Engineer: The target is a phosphoglycerate mutase family protein from Bacillales, possibly just one domain of it: MEILVIRHGESEDETIDLNEPLTTLGIEQSKKMSLRVSQEFPPEIIWSSPLQRARETAQILATTVDCPIHYVDDLREQDQEESGLHFHQRVRQIFSHIKDSSKPFKRIAIVSHGGTITKLIQTFLQLPPESNAWFHTNNTGIHFLDYHSKADIIKFANSTDHLKPFKTAPVWSFHSGNPSD

The starting minibinder is: SRLDALRESLDYVQRDRERADKLLEEYKDEAERNGPQSEERVADYLARAFYRETLEDREKRLERRIRKAEKKQ

Backbone model:
């Protein structure tokens, strides 16, 4: 099974208000991402966080590809009072559910947030819950995962080729205050 | 169920479309009051108009899929 893991487009301040819409740039990013995905690796189904920034990204993708969306609360970003252990466990559980429910499909997409995407990739790689490995994802960045019969494959990680020559914010660094979500 | 997922998707689309319509109406009122808008504000309008059209297309497709699913029950 092939799995596209996609971060939502740029949105307003995400630290307190959980339902901020996409910015104008976030909509443009989502349009470009959706065109690329539809041309190169169209999914058969989309699993999305219901948070507005992710929902808006997923709705643009789903319209372009013409496929259904399933909204799942556990694809939301880490809650402010949520422990790292609980966050890891709920993401691991929801990823298992998504995989089981998606068995008939060759390729699926997951639209989510930076912290959740890090936990999804840690789960794909079978890393322990205490791992501090971070998998950076730019807005509309795509990770292409494959549960292949011979291996678990990362075909590419954090691809933003659909945004070239459209420049985005600088590549993530600790000094820029982490990825927004 | 599949039908429940379709209905949830339609509910999100309808609420989001109503919000988009309100934002576009506010932009139109601003343009009427203030005259020509900056390039940035025009880009804001066009982005929201595109998203609103996206939601309209999805609403129509979801309504058709729901009607089909209800007939199979």
């Amino acid at each position: 099974m092939e799995i596209l893991v996609i971060r939502h487009g740029e949105s307003e301040d995400e630290t307190i208000d959980l339902n901020e819409p996409l910015t104008t740039l976030g909509i443009e990013q989502s349009k470009k991402m959706s065109l690329r995905v539809s041309q190169e690796f169209p999914p058969e189904i989309i699993w999305s966080s219901p948070l507005q920034r992710a929902r808006e990204t997923a709705q643009i993708l789903a319209t372009t590809v013409d496929c259904p969306i399933h909204y799942v609360d556990d694809l939301r970003e880490q809650d402010q009072e949520e422990s790292g252990l609980h966050f890891h466990q709920r993401v691991r559980q929801i990823f298992s559910h998504i995989k089981d429910s998606s068995k008939p499909f060759k390729r699926i997409a997951i639209v989510s947030h930076g912290g959740t995407i890090t936990k999804l990739i840690q789960t794909f790689l079978q890393l322990p819950p205490e791992s501090n490995a971070w998998f950076h994802t730019n807005n509309t960045g795509i990770h292409f995962l494959d549960y292949h019969s011979k291996a678990d494959i990362i075909k590419f990680a954090n691809s933003t080729d659909h945004l070239k020559p459209f420049k985005t914010a600088p590549v993530w660094s600790f000094h820029s205050g982490n990825p927004s979500d | 169920s599949r039908l429940d997922a379709l209905r949830e998707s339609l509910d999100y689309v309808q609420r989001d479309r109503e919000r988009a319509d309100k934002l576009l109406e506010e932009y139109k009122d601003e343009a009427e009051r203030n005259g020509p808008q900056s390039e940035e504000r025009v880009a804001d309008y066009l982005a929201r108009a595109f998203y609103r059209e996206t939601l309209e297309d999805r609403e129509k497709r979801l309504e058709r899929r729901i009607r089909k699913a209800e007939k199979k029950q």

How does it sit?

Analyst: It lays two helices against the target. The first, from A5 to R19, runs past the target's I69 to Y71 strand and its Q52 and R55. The second, from D44 to R65, crosses the target's helices around I27 and I60 and reaches its D66 loop. All structures and outcomes here are computed, not measured, so real binding may differ.

Engineer: The binder's Y12 rests against the target's R55 and Y71. Would Y12F make a stronger or weaker candidate?

Analyst: Much weaker, by prediction. Phenylalanine keeps both neighbours, though the binder's R19 loses its hydrogen bond to the target's Q52. The hydroxyl seems to matter, but the contacts don't show why.

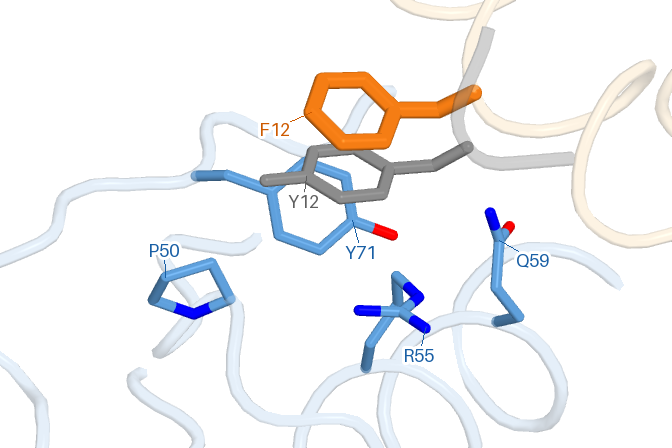
Y12F beside the target's R55 and Y71, with the old side chain gray, the new one orange and target residues blue. Throughout, dashed lines are the polar contacts of just the one model drawn; a bond that most other predictions lack is treated as absent in the text.

Engineer: E8, on the first helix, grazes the target's Y71. True or false: E8R would boost affinity.

Analyst: False; predicted affinity falls sharply, and the binder has no reliable placement. So light a contact doesn't explain that.

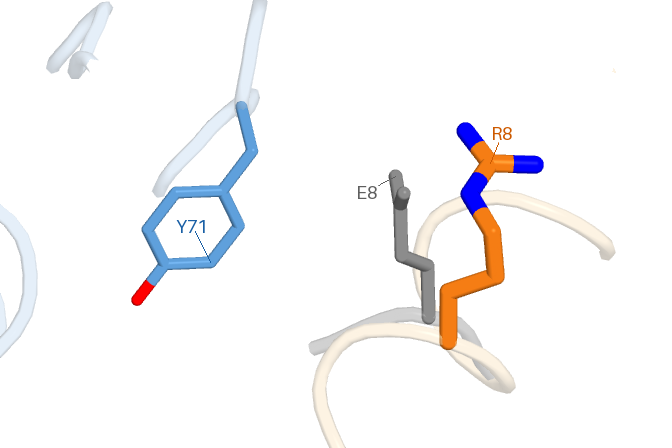
E8R near the target's Y71, overlaid on the earlier pose.

Engineer: V13 brushes the target's Q59, and F50 lies against its I27, K31 and I60. Does V13A+F50L improve or worsen binding?

Analyst: It worsens predicted binding greatly. A13 still brushes Q59, but L50 only skims K31. Despite new contacts along the first helix, leucine may be too small for this greasy patch, though V13A could share the blame.

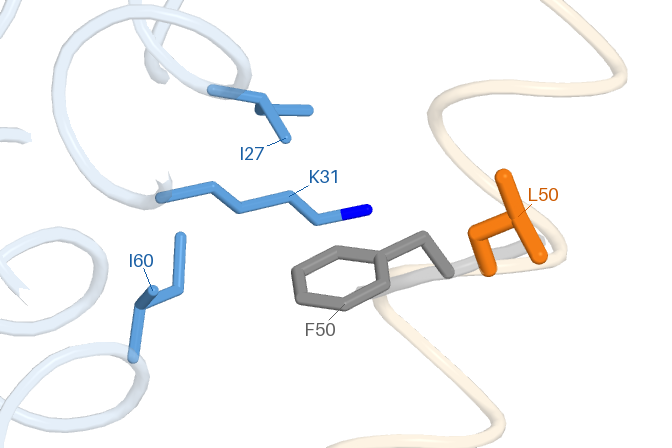
F50L with the target's I27, K31 and I60.

Engineer: L55 leans on the target's Q59, which V13 also brushes. Does V13D+L55R give a better or worse binder?

Analyst: A far worse one in the model, with no dependable pose. Charges may be poorly tolerated where nonpolar side chains meet Q59, but neither mutation is isolated.

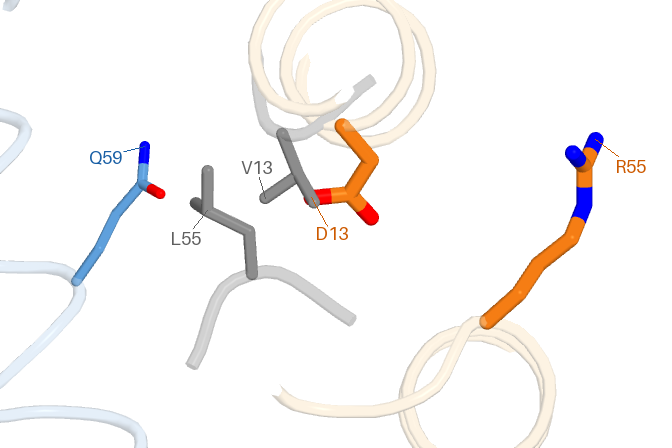
V13D+L55R around the target's Q59, overlaid on the earlier pose.

Engineer: Suppose Y12K replaces the ring lying against the target's R55 and Y71. What happens?

Analyst: Binding is expected to weaken severely, and the placement becomes uncertain. Lysine removes the ring and would bring positive charge near R55. Taken with Y12F, this suggests a need for tyrosine specifically.

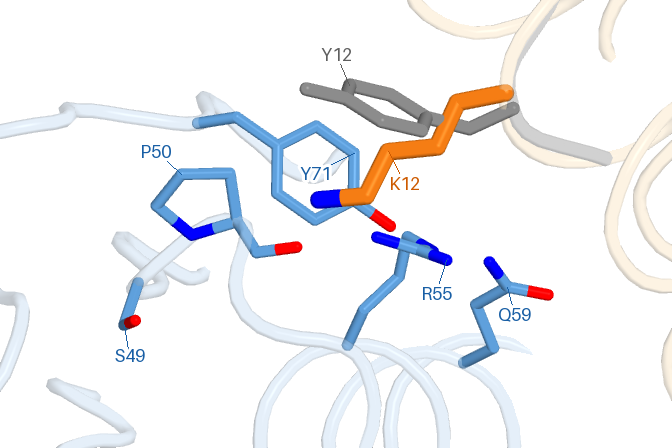
Y12K near the target's R55 and Y71, overlaid on the earlier pose.

Engineer: D16 forms a salt bridge with the target's R55, and Y51 sits against its E56 and I60. If I introduce D16E+Y51L, does binding go down?

Analyst: Yes, predicted binding drops steeply. E16 keeps the bridge, and L51 keeps its neighbours and adds the target's I27. But the binder's S9 and R19 lose their hydrogen bonds, so either mutation may shift the fit.

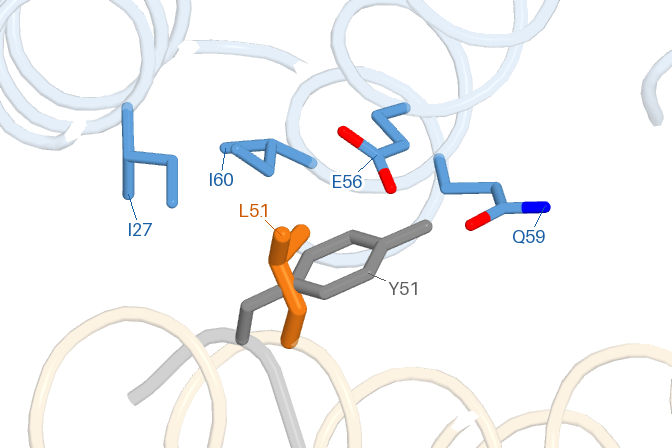
Y51L among the target's I27, E56 and I60.

Engineer: A5 touches the target's H70. Would A5M+D16E, again altering the partner of the target's R55, be stronger or weaker?

Analyst: Far weaker, the prediction suggests, with no settled pose. Longer side chains might crowd the first helix. D16E appears in both of these poor variants, but never alone.

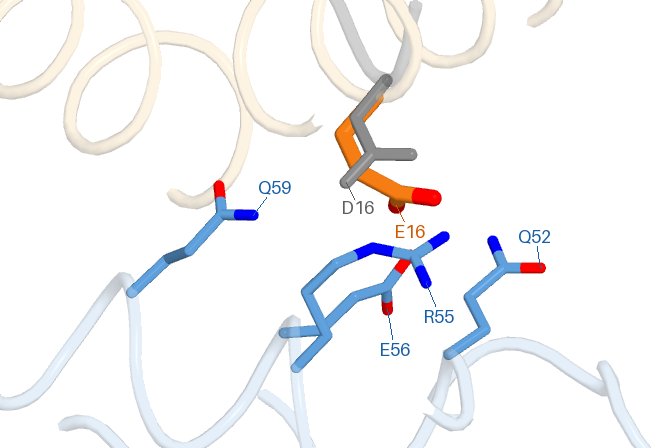
D16E near the target's R55 and Q59, overlaid on the earlier pose.

Engineer: Back to Y51, against the target's E56 and I60. True or false: Y51R would raise affinity.

Analyst: False; modelled affinity plunges, and no trustworthy pose emerges. Arginine could in principle pair with E56, but a flexible, charged chain is probably a poor cover for I60.

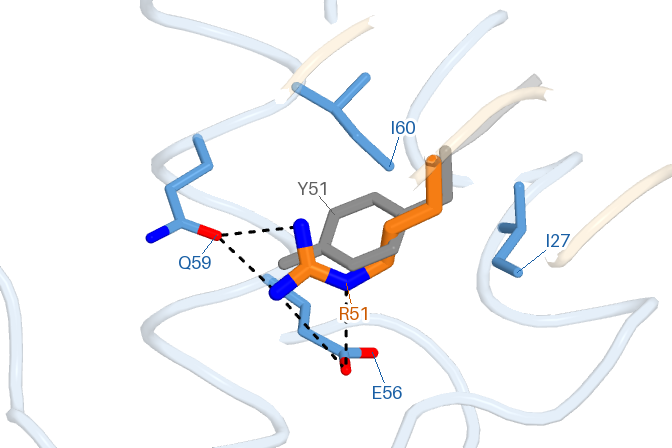
Y51R with the target's I27, E56 and I60.

Engineer: R48 hydrogen-bonds to the backbone of the target's L22 and forms a salt bridge with its E56. Does R48Q help or hurt?

Analyst: It hurts predicted binding badly. The shorter, neutral glutamine loses both interactions and only grazes the target's I27, which plausibly accounts for the drop.

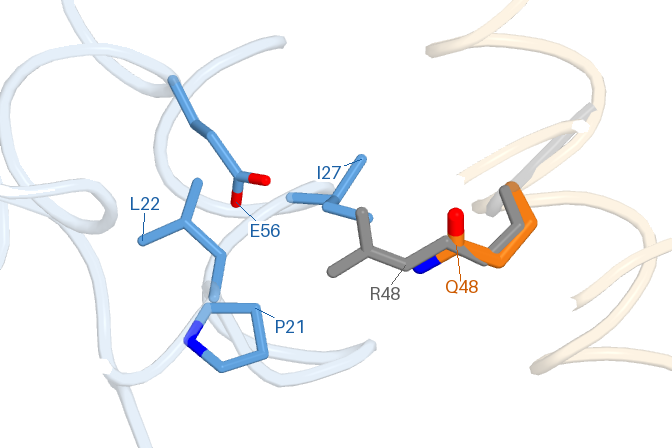
R48Q near the target's L22, I27 and E56.

Engineer: R48A+F50W changes that same arginine, plus the ring on the target's I27, K31 and I60. Better or worse?

Analyst: Neither; it is predicted to stay comparable, and the starting design remains the current lead. A48 has no lasting contact, while W50 covers the same patch. The larger ring may offset the lost arginine, or alanine may be easier to accommodate than glutamine. Either way, R48 doesn't look indispensable.

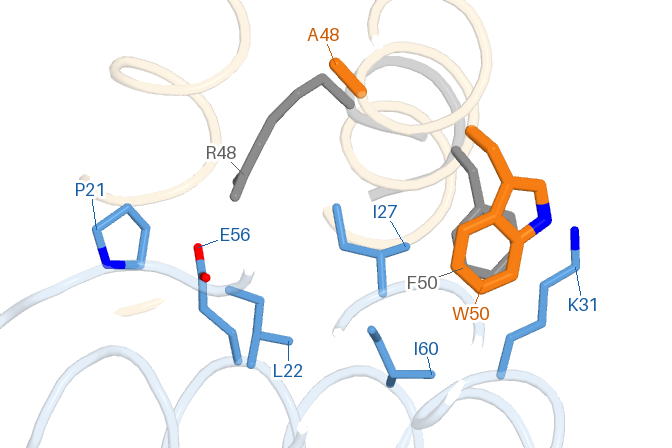
R48A+F50W with the target's L22, I27, K31, E56 and I60.

Engineer: D16 pairs with the target's R55, while R19 sits near that same positive charge and hydrogen-bonds to its Q52. What would D16K+R19F do?

Analyst: Binding would probably weaken drastically, and the model cannot place the binder with confidence. Lysine would turn attraction to R55 into repulsion, and phenylalanine cannot replace the bond to Q52. Both may contribute.

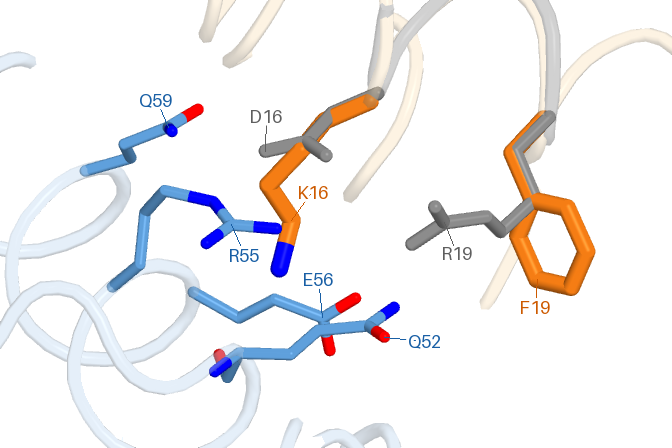
D16K+R19F near the target's Q52 and R55, overlaid on the earlier pose.

Engineer: If I introduce Y51F, at the ring against the target's E56 and I60, does binding go down?

Analyst: No, predicted binding goes up, and this variant becomes the current lead. F51 keeps the same neighbours. The site may want a ring, which leucine and arginine lack, without the cost of shielding a hydroxyl from water.

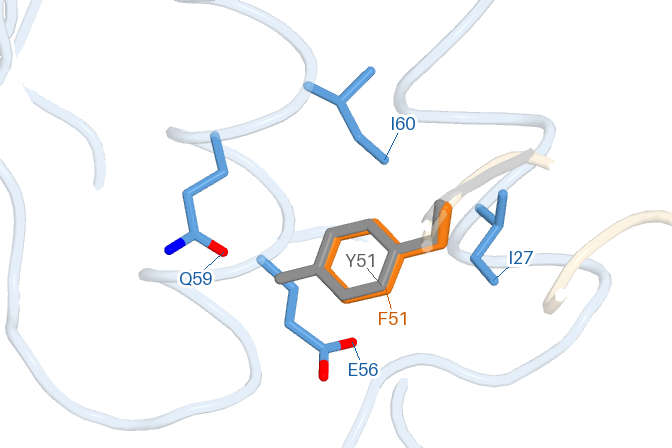
Y51F beside the target's E56 and I60.

Engineer: S9 hydrogen-bonds to the backbone of the target's I69, and F51 meets its E56 and I60. Is S9K+F51M stronger or weaker?

Analyst: Much weaker, by prediction, with no convincing pose. Lysine may be too long for serine's close backbone contact, and methionine gives up the ring. Their effects can't be separated.

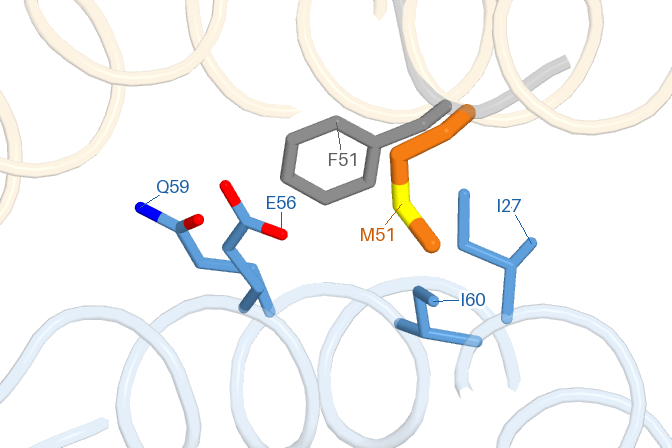
F51M near the target's E56 and I60, overlaid on the earlier pose.

Engineer: K71, late in the second helix, has no stable target contact. True or false: K71A would boost affinity.

Analyst: False; predicted affinity stays about level, so it isn't kept. Alanine makes no lasting contact either, consistent with a position outside the interface.

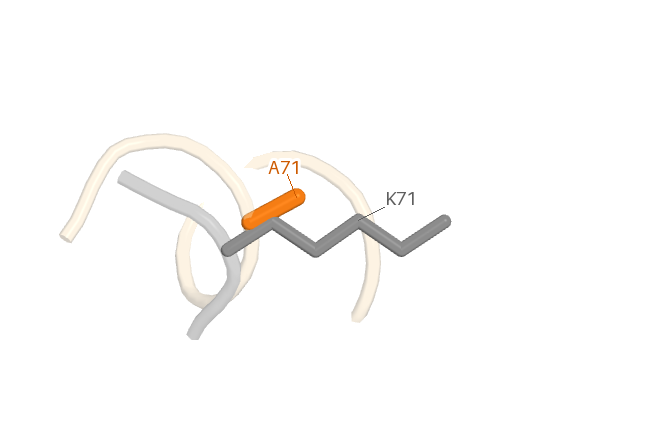
K71A, with no target residue close enough to draw.

Engineer: In the current lead, F50 touches the target's I27 and K31, and D57 just reaches its T63. Does F50W+D57I improve or worsen binding?

Analyst: It improves predicted binding, and the current lead now carries both along with Y51F. W50 also reaches the target's I60, I57 settles against T63, and the binder's R19 gains a hydrogen bond to the backbone of the target's N19. Broader nonpolar coverage is a likely reason, though neither mutation can take sole credit.

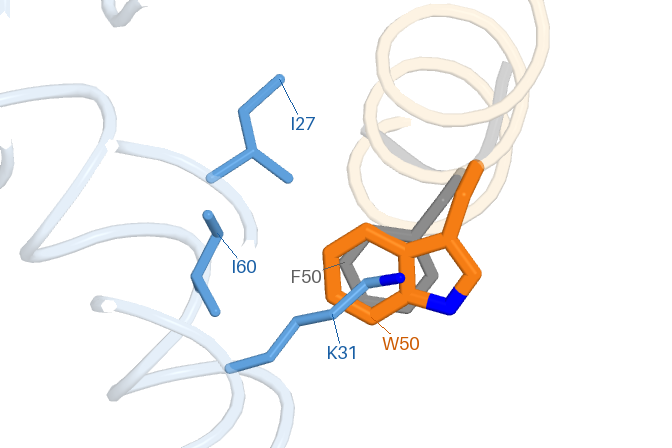
F50W against the target's I27, K31 and I60.

Engineer: R61 hydrogen-bonds to the backbone of the target's T63 and forms a salt bridge with its D66. Does R61H make a better or worse binder?

Analyst: A worse one, as modelled. Histidine only brushes D66. Shorter and mostly uncharged, it probably cannot span both partners as arginine does.

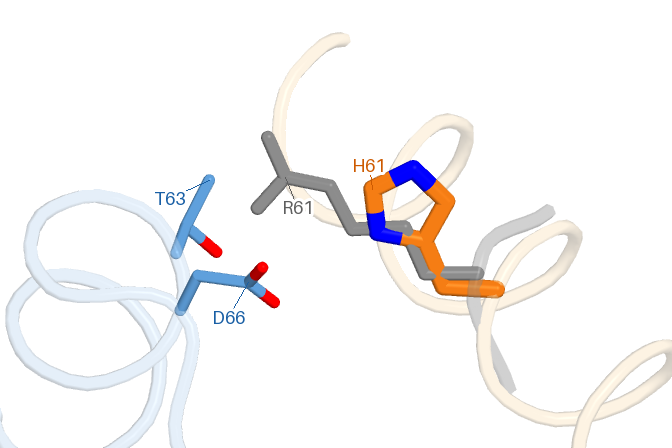
R61H near the target's T63 and D66.

Engineer: The binder's N34 and E39 have no persistent target contacts. What happens with N34D+E39P?

Analyst: Little change is expected, and the current lead stays. Both new residues remain clear of the target, presumably leaving the interface undisturbed.

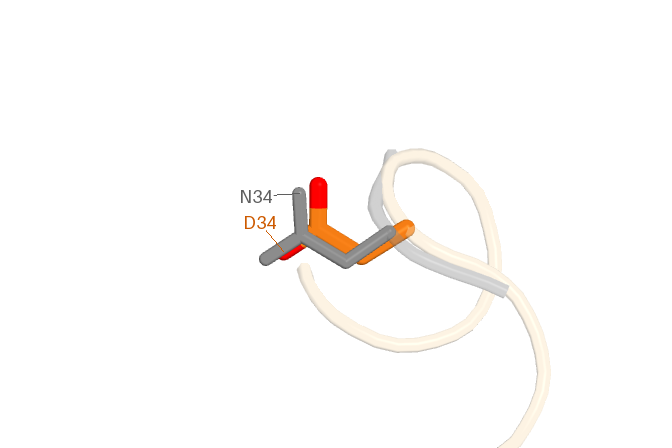
N34D, with no target residue near enough to show.

Engineer: Which design comes out best overall?

Analyst: The one carrying F50W+Y51F+D57I, which has a confidently modelled interface and is predicted to bind better than the start: SRLDALRESLDYVQRDRERADKLLEEYKDEAERNGPQSEERVADYLARAWFRETLEIREKRLERRIRKAEKKQ

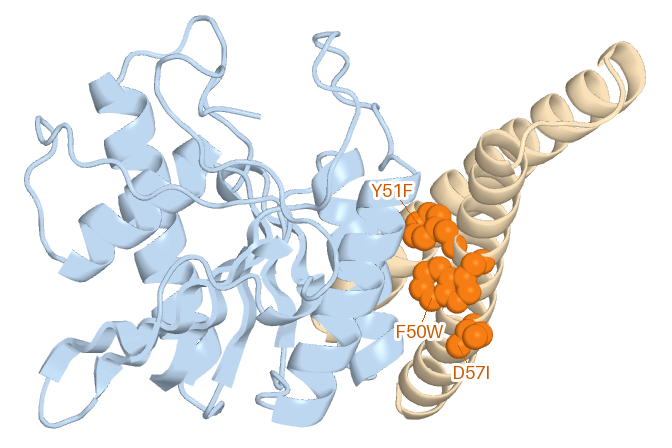
The final complex, with the target pale blue, the binder pale orange and side chains that differ from the start as orange spheres.

Engineer: So what does this target want from a binder?

Analyst: The predictions favor aromatic rings on the second helix: tryptophan at 50 over the target's I27, K31 and I60, and phenylalanine at 51 against its E56 and I60. Isoleucine at 57 suits the target's T63, at least alongside W50.

Around that core, they favor arginine at 61 for the target's D66 and T63 backbone, and tyrosine at 12 for its R55 and Y71. Arginine at 48 serves the target's L22 and E56, although alanine is tolerated when paired with W50. On less direct evidence, they support keeping S9 for the target's I69 backbone, D16 for its R55, and R19 for its Q52 and N19.

They argue against giving up the rings at 50 and 51, dropping the hydroxyl at 12, placing glutamine at 48 or histidine at 61, and adding positive charge along the first helix's binding face. The mutations away from the interface offer no predicted gain.